# Designing an antibody Fv against an Oceanobacillus Ltp-like domain

How can an antibody cover exposed aromatic and aliphatic side chains while accommodating the acidic groups among them? This is the problem posed by a largely helical site on the target, the putative host cell surface-exposed lipoprotein Ltp-like HTH region domain-containing protein from Oceanobacillus.

Target sequence: MSVSQENAIRQAESYLDFSAFSKSGLIEQLEYEGFSKEDATFAVENIEVDWRAQAVLHAESYLDFSGFSRSGLIDQLLYEGHSEADANYAAEQVGL

Starting Fv: VH: EVQLVESGGALVQPGRSLRLSCAASGFTIGNSDMHWVRQAPGKGLEWVSGIMAFDGFIGYADSVKGRFTISRDNAKNSLYLQVNSLRAEDTALYYCVKYERIVLNGSYTIILFSYWGQGTLVTVSS VL: DIVMTQFPLSLPVTPGEPASISCRSSQSLVRVNGKNLLDWYLQKPGQSPQLLIYLASNRYSGVPDRFSGSGSGTDFTLKISRVEAEDVGVYYCMQSYSGRTFGQGTRLEIK

Predicted complex (target, then binder):
């Protein structure tokens, strides 16, 4: 494992300590930070993340800022890169 | 050290506009949930608006929706609230607020810190 | 919007005596996973608000153990087992279940 790959993993874990992400969204955030797509993808694929749980956390975060219809919340989660299955699960878990 | 310094509050006539600013230091503003909360003189707290860490999702209280616009400038590490079509009921001390959450075990959130600035006063009077 | 109602609005207390503040929401604040999205804040005279209790019952770091929160669903309570002079101020509950809404505040005073 290269130093760049190790740093990408540490950064990914740091982001997850303070916010929720979809898999693709976390890769994009690492690229924004300056990691290559290859290193960002490696990092996200080499950490253990429950992406369904991330969708639930992400849904909870949105509700902190606004009320949503079920379809509105699902659309927002899909926009952020969550799977349709995980977005539907998250809507159910937050009571929509 | 986390610091939040609000500015831009003024005495203005109804229907006018102001831009409130919050200069942040000690953290990266785009990585935090940021909010505006106001308090009318002698009254309670009212959440006004917030902008979500990273993706920048925005929420507004119904009382200000369509008139107020929250934004942030990550390069200047600053939060803004554009307050348009001001009314007497918008008279308040406006606080900039940083909430810090921590996600435990990928499934559980707790609040570690709540930081508030000193506020900037908006007075709307004829 | 979820309406948060506090009782009482004014609470004069003798030092050393207990105090109890109630907060009622217009709808349930509990998620399917059991979390109650209700926080308590204290605003001391001349200061910005400070967090006391999060998720209905958890004391924030550095908050004395004489403060406790309880309740679930629509009815919540903040208790102070023995009021001290430094506890004077306005107490707010706040929901974060859907948007953010504060109660109108309870002013705690030493009589």
């Amino acid at each position: 494992m290269s130093v760049s790959q190790e740093n990408a993993i540490r950064q990914a874990e740091s982001y997850l300590d303070f916010s929720a992400f979809s898999k693709s969204g976390l890769i994009e955030q690492l690229e924004y930070e300056g990691f290559s797509k290859e290193d960002a993808t490696f990092a996200v694929e080499n950490i253990e993340v429950d992406w369904r749980a991330q969708a639930v956390l992400h849904a909870e975060s949105y509700l902190d800022f606004s009320g949503f219809s079920r379809s509105g919340l699902i659309d927002q989660l899909l926009y952020e890169g969550h799977s349709e299955a995980d977005a539907n699960y998250a809507a159910e878990q937050v009571g929509l | 050290e986390v610091q939040l310094v609000e500015s831009g509050g003024a005495l203005v006539q109804p229907g006018r506009s102001l831009r409130l600013s919050c200069a942040a230091s000690g953290f990266t503003i785009g990585n935090s949930d940021m909010h505006w909360v106001r308090q009318a003189p002698g009254k309670g707290l009212e959440w006004v608006s917030g902008i979500m860490a990273f993706d920048g999702f925005i929420g507004y209280a119904d009382s200000v929706k369509g008139r107020f616009t929250i934004s942030r400038d990550n390069a200047k590490n600053s939060l803004y609230l554009q307050v348009n079509s001001l009314r007497a009921e918008d008279t308040a001390l406006y606080y900039c607020v940083k909430y810090e959450r921590i996600v435990l075990n990928g499934s559980y959130t707790i609040i570690l810190f709540s930081y508030w600035g000193q506020g900037t006063l908006v007075t709307v009077s004829s | 919007d979820i309406v948060m109602t506090q009782f009482p609005l004014s609470l004069p207390v003798t030092p050393g005596e207990p105090a109890s503040i109630s907060c009622r929401s217009s709808q349930s604040l509990v998620r399917v996973n059991g979390k109650n999205l209700l926080d308590w804040y204290l605003q001391k005279p001349g200061q910005s608000p400070q967090l006391l209790i999060y998720l209905a019952s958890n004391r924030y770091s550095g908050v004395p153990d004489r403060f406790s929160g309880s309740g679930s669903g629509t009815d919540f309570t903040l208790k102070i087992s023995r009021v001290e002079a430094e506890d004077v101020g306005v107490y707010y509950c706040m929901q974060s279940y859907s948007g953010r809404t504060f109660g109108q505040g309870t002013r705690l005073e030493i009589k």

All complexes here are computed models, so the binding outcomes are predictions rather than measurements. Numbering is sequential along each chain. Binder residues carry VH or VL, and unlabelled residues are the target's.

Initially, VH M52, VH F54 and VH F57 cover an aromatic surface including Y15, F21, Y62 and F65, while VL R100 pairs with D64. Each round mutates the parent sequence, the best design so far.

## Round 1: VH G to P at position 106, VL V to P at position 32

Q: What do prolines in CDR-H3 and CDR-L1 do?

A: They give a predicted gain, and both are kept. VL P32 extends valine's Q93 contact to V94 and G95, while VH 106 still only grazes the target. Elsewhere, VH Y99 gains a hydrogen bond to the F18 backbone, VH R101 meets S19, and VH V103 leaves D17. Broader packing or stiffer loops may help, but neither proline is tested alone.

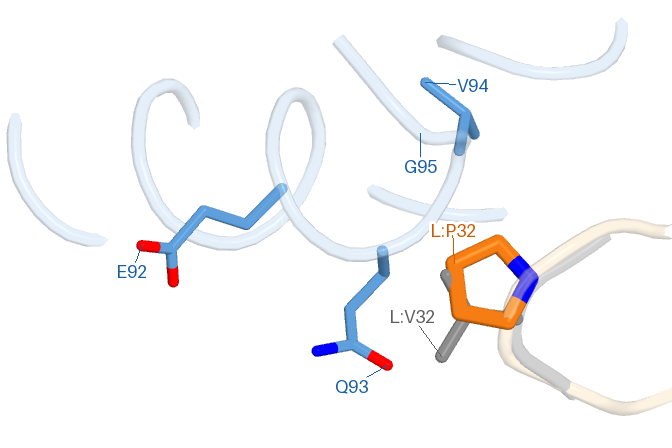
VL V to P at position 32, old side chain gray and new orange, with target E92 through G95 in blue. The close-ups each come from a single predicted structure, whose polar contacts are dashed; the text counts only contacts that most of the models share.

## Round 2: VH I to P at position 51, VL Y to F at position 97

Q: How does a CDR-H2 proline fare alongside removal of a CDR-L3 hydroxyl?

A: The variant is far inferior by the score. VH I51 only brushes F65, as VL Y97 does L63, V94 and G95, and the mutant cannot be placed reliably. Proline may distort the backbone beside VH M52.

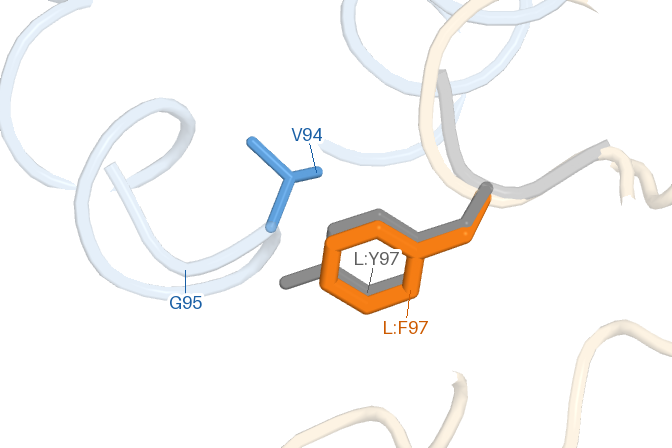
VL Y to F at position 97, overlaid on the parent's pose near V94 and G95.

## Round 3: VH F to W at position 54, VH P to K at position 106

Q: What follows from a larger CDR-H2 ring and a CDR-H3 lysine?

A: A large predicted loss follows. Tryptophan keeps phenylalanine's contacts with Y15, F18, F21 and Q29 but loses S19. Lysine adds a backbone hydrogen bond to Q54, while VH T109 leaves L57. The bigger ring may fit poorly, though either mutation could be responsible.

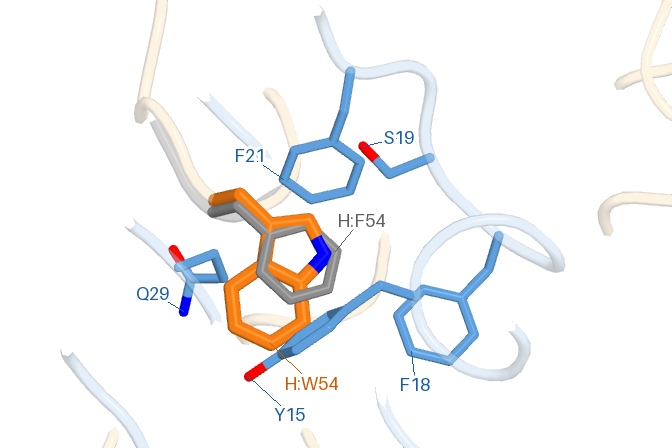
VH F to W at position 54, with Y15, F18, S19, F21 and Q29.

## Round 4: VH G to R at position 59, VL R to F at position 31

Q: What if CDR-H2 gains an arginine and CDR-L1 gives one up?

A: The predicted loss is large, with no dependable model of the complex. Phenylalanine cannot reproduce the VL R31 hydrogen bond to the V94 backbone, and arginine may be crowded where VH G59 skims F65.

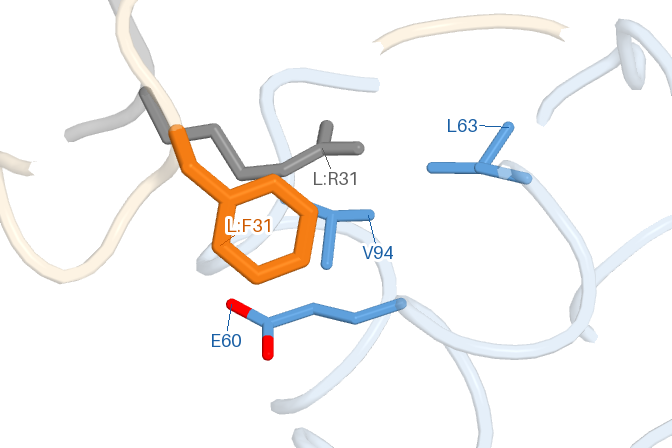
VL R to F at position 31, overlaid on the parent's pose near E60, L63 and V94.

## Round 5: VL K to R at position 35, VL G to L at position 99

Q: How do larger residues in CDR-L1 and CDR-L3 compare?

A: By the score, they are far inferior. VL 35 keeps its E60 salt bridge, and VL 99 keeps its backbone bond to L63 while adding packing on F65 and S66. CDR-H3 gains contacts with A53, L57 and S61, but VH N31, VH F54 and VH Y99 all lose F18. Added bulk may shift the Fv away from that ring.

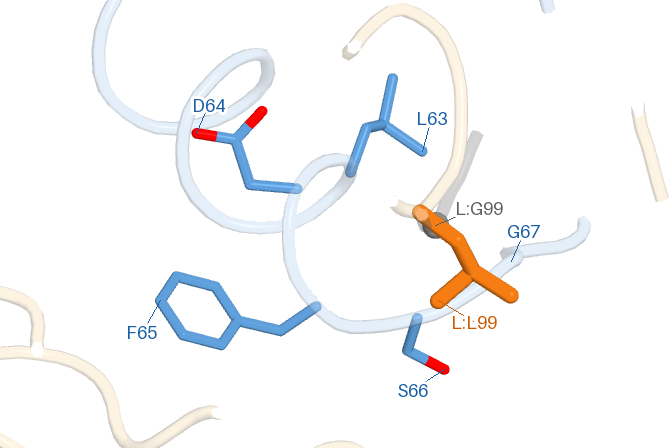
VL G to L at position 99, with L63 through G67.

## Round 6: VH F to W at position 54, VL P to A at position 32

Q: What happens when the tryptophan comes with a CDR-L1 alanine?

A: Again there is a large predicted loss. VH W54, VH N31 and VH Y99 lose F18. Alanine gains a backbone bond with Q93 but gives up V94 and G95. Two losses sharing tryptophan cast suspicion on it without isolating it.

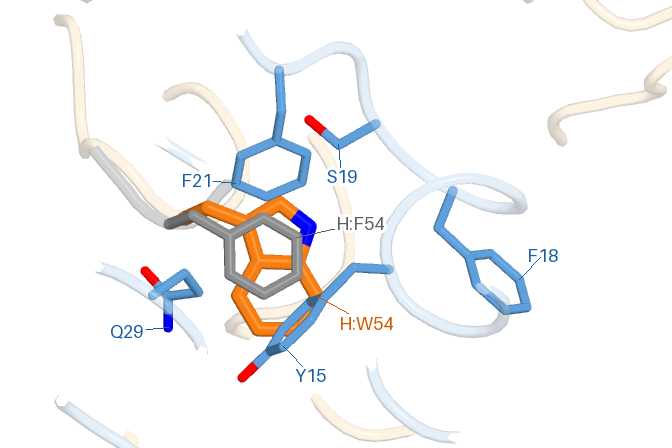
VH F to W at position 54, beside Y15, F18, S19, F21 and Q29.

## Round 7: VH N to F at position 31, VL S to Y at position 96

Q: What comes of new aromatic rings in CDR-H1 and CDR-L3?

A: The pair is superior by the score and joins the parent sequence. VH F31 lies against both Y15 and F18, where asparagine reaches only F18. VL Y96, like serine, hardly meets L63 and D64. Extra aromatic packing is a plausible cause, although tyrosine may contribute.

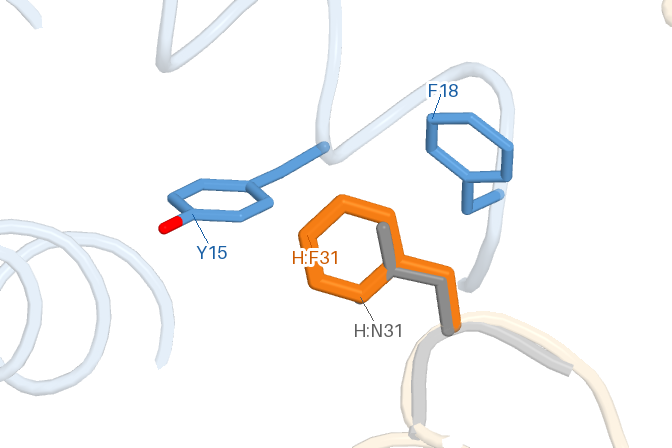
VH N to F at position 31, with Y15 and F18.

## Round 8: VH V to I at position 103, VH I to N at position 111

Q: Do these two CDR-H3 mutations matter?

A: The prediction is essentially unchanged, so neither is kept. VH I103 rests on D17 as valine does in the current parent, and VH 111 goes from no stable contact to grazing D64.

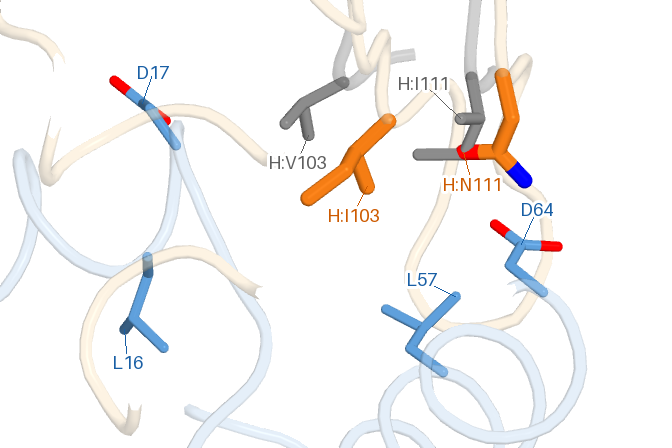
VH V to I at position 103 and I to N at position 111, with L16, D17, L57 and D64.

## Round 9: VH R to L at position 101, VL S to W at position 98

Q: How do more hydrophobic CDR3 loops fare?

A: They bring a large predicted loss. Leucine retains F18 but loses arginine's S19 contact and hydrogen bonds to the L16 and D17 backbone. VL W98 presses on G67, which serine only brushes. Elsewhere VH F57 gains S66, while packing on E80 and L63 is lost. The missing hydrogen bonds may outweigh the new contacts.

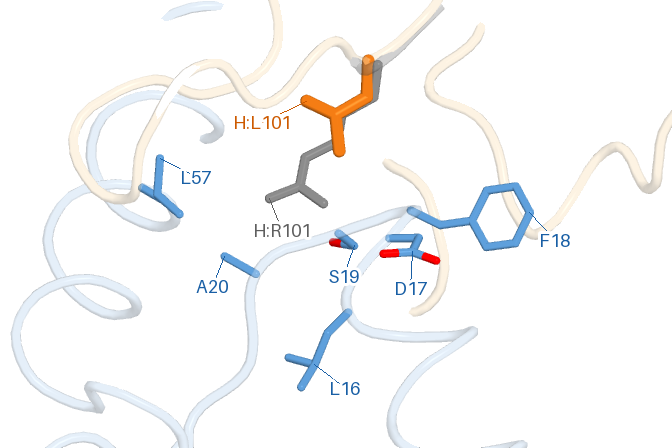
VH R to L at position 101, with L16 through A20 and L57.

## Round 10: VH T to A at position 109, VH F to L at position 113

Q: What does trimming two CDR-H3 side chains do?

A: It yields a predicted gain, and both mutations carry forward. Alanine largely gives up threonine's packing on L57, VH 113 has no lasting target contact either way, and VH F57 picks up S66. These contacts do not readily explain the gain.

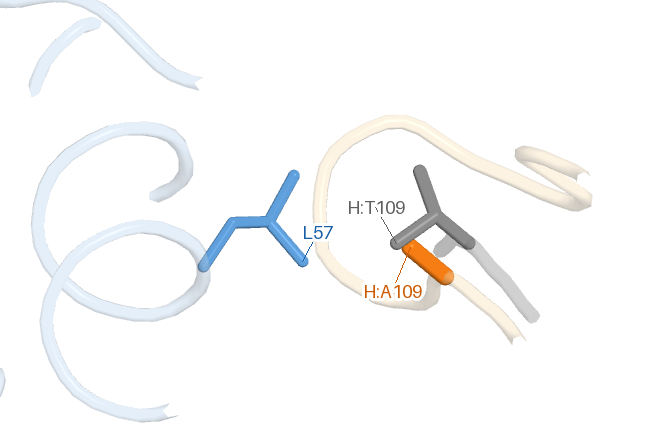
VH T to A at position 109, with L57.

## Round 11: VH G to H at position 50, VL P to T at position 32

Q: What about histidine in CDR-H2 with threonine in CDR-L1?

A: This variant is far inferior by the score, and its placement is uncertain. VH G50 lightly touches F65, perhaps with no room for a side chain. Proline's packing on Q93 through G95 may also be missed.

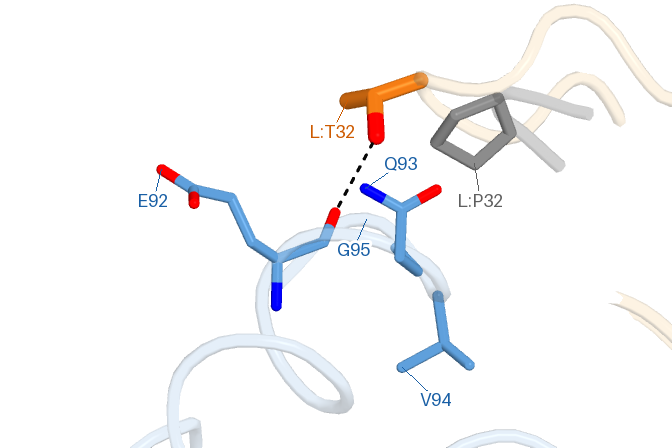
VL P to T at position 32, with E92 through G95.

## Round 12: VH G to I at position 50, VL R to Y at position 100

Q: How does isoleucine at that glycine combine with a CDR-L3 tyrosine?

A: The result is a large predicted loss, without a trustworthy binding geometry. Tyrosine cannot replace the salt bridge from VL R100 to D64, and isoleucine may crowd the region near F65.

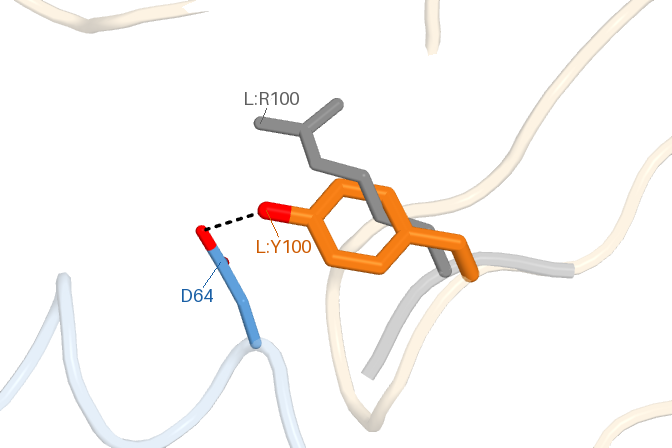
VL R to Y at position 100, with D64.

## Round 13: VH D to E at position 55, VL P to N at position 32

Q: What do a longer CDR-H2 acid and a CDR-L1 amide change?

A: The score is about level, and the parent sequence stays. Glutamate loses aspartate's Y62 hydrogen bond but also its close approach to negatively charged E80. Asparagine keeps Q93 and trades V94 and G95 for a hydrogen bond to the E92 backbone. These effects may cancel.

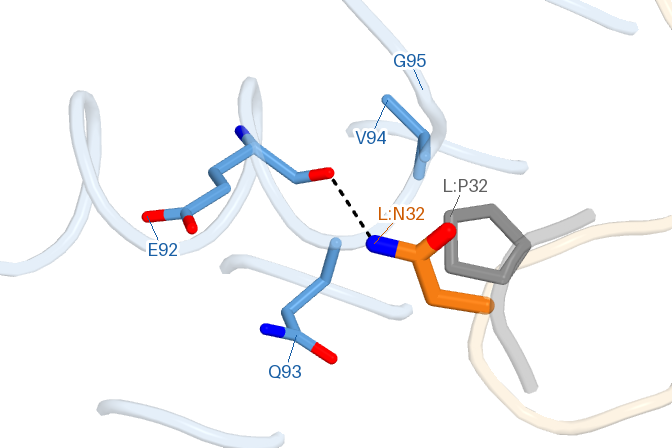
VL P to N at position 32, with E92 through G95.

## Round 14: VH F to Y at position 31, VH D to L at position 55

Q: What if CDR-H1 adds a hydroxyl and CDR-H2 drops a charge?

A: The prediction is roughly a tie, so neither is adopted. Tyrosine preserves the packing on Y15 and F18. Leucine lies against Y79 and E80, and relief from charge repulsion may offset the lost Y62 bond.

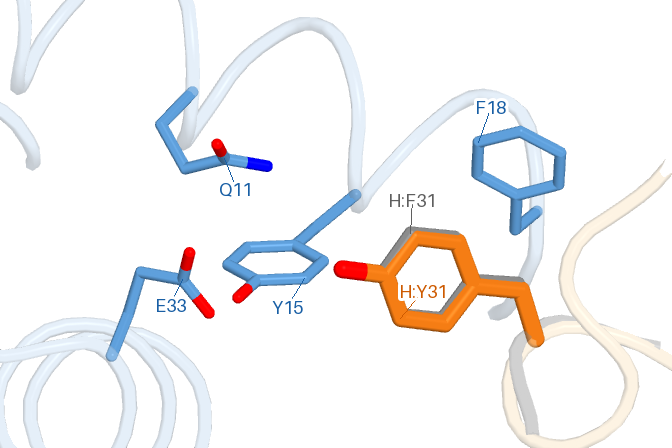
VH F to Y at position 31, with Q11, Y15, F18 and E33.

## Round 15: VH G to K at position 50, VH R to L at position 101

Q: What is the effect of moving a positive charge from CDR-H3 to CDR-H2?

A: It is a large predicted loss, and no reliable complex emerges. Leucine cannot supply arginine's hydrogen bonds to L16 and D17, while lysine adds bulk near F65. Every replacement of VH G50 accompanies an uncertain placement, suggesting limited space, though none is tested alone.

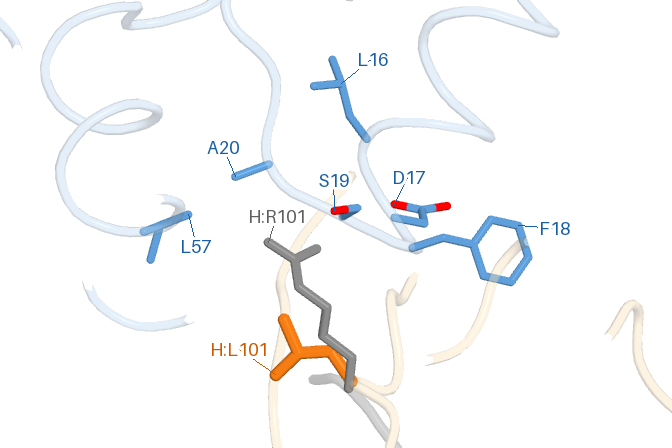
VH R to L at position 101, overlaid on the parent's pose near L16 through A20 and L57.

## The final design and what the target wants

The best design emerges in round 10 and includes the mutations of rounds 1 and 7. It is far superior to the start by the score, and its interface is confidently modelled.

Final Fv: VH: EVQLVESGGALVQPGRSLRLSCAASGFTIGFSDMHWVRQAPGKGLEWVSGIMAFDGFIGYADSVKGRFTISRDNAKNSLYLQVNSLRAEDTALYYCVKYERIVLNPSYAIILLSYWGQGTLVTVSS VL: DIVMTQFPLSLPVTPGEPASISCRSSQSLVRPNGKNLLDWYLQKPGQSPQLLIYLASNRYSGVPDRFSGSGSGTDFTLKISRVEAEDVGVYYCMQYYSGRTFGQGTRLEIK

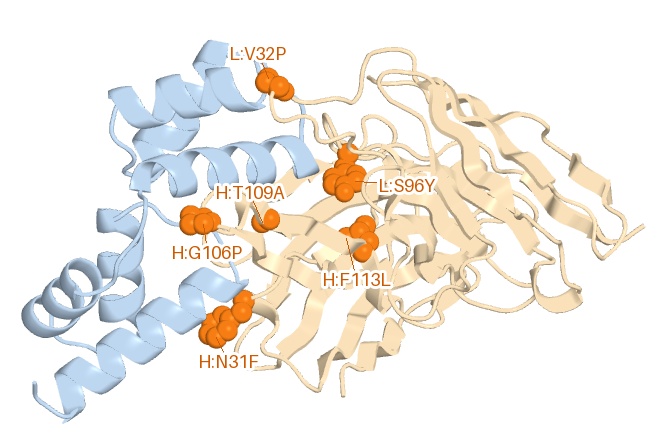
The final complex, target pale blue and binder pale orange, with side chains that differ from the start as orange spheres.

The predictions favor hydrophobic cover for the target's rings: phenylalanine or tyrosine at VH 31 for Y15 and F18, VH F54 against those rings and F21, and VH M52 and VH F57 around Y62 and F65. They also favor hydrogen-bond donors, VH Y99 and VH R101, for the backbone from L16 to F18. Positive side chains answer the acids, with VL R31 and VL K35 at E60 and VL R100 at D64. VH 55 and VL 32 appear to allow some variety.

Because the mutations come in pairs, advice on single positions is inferred. The predictions favor keeping glycine at VH 50, VH 59 and VL 99, and avoiding proline at VH 51, tryptophan at VH 54, removal of the interface arginines, and changes that pull the binder off F18.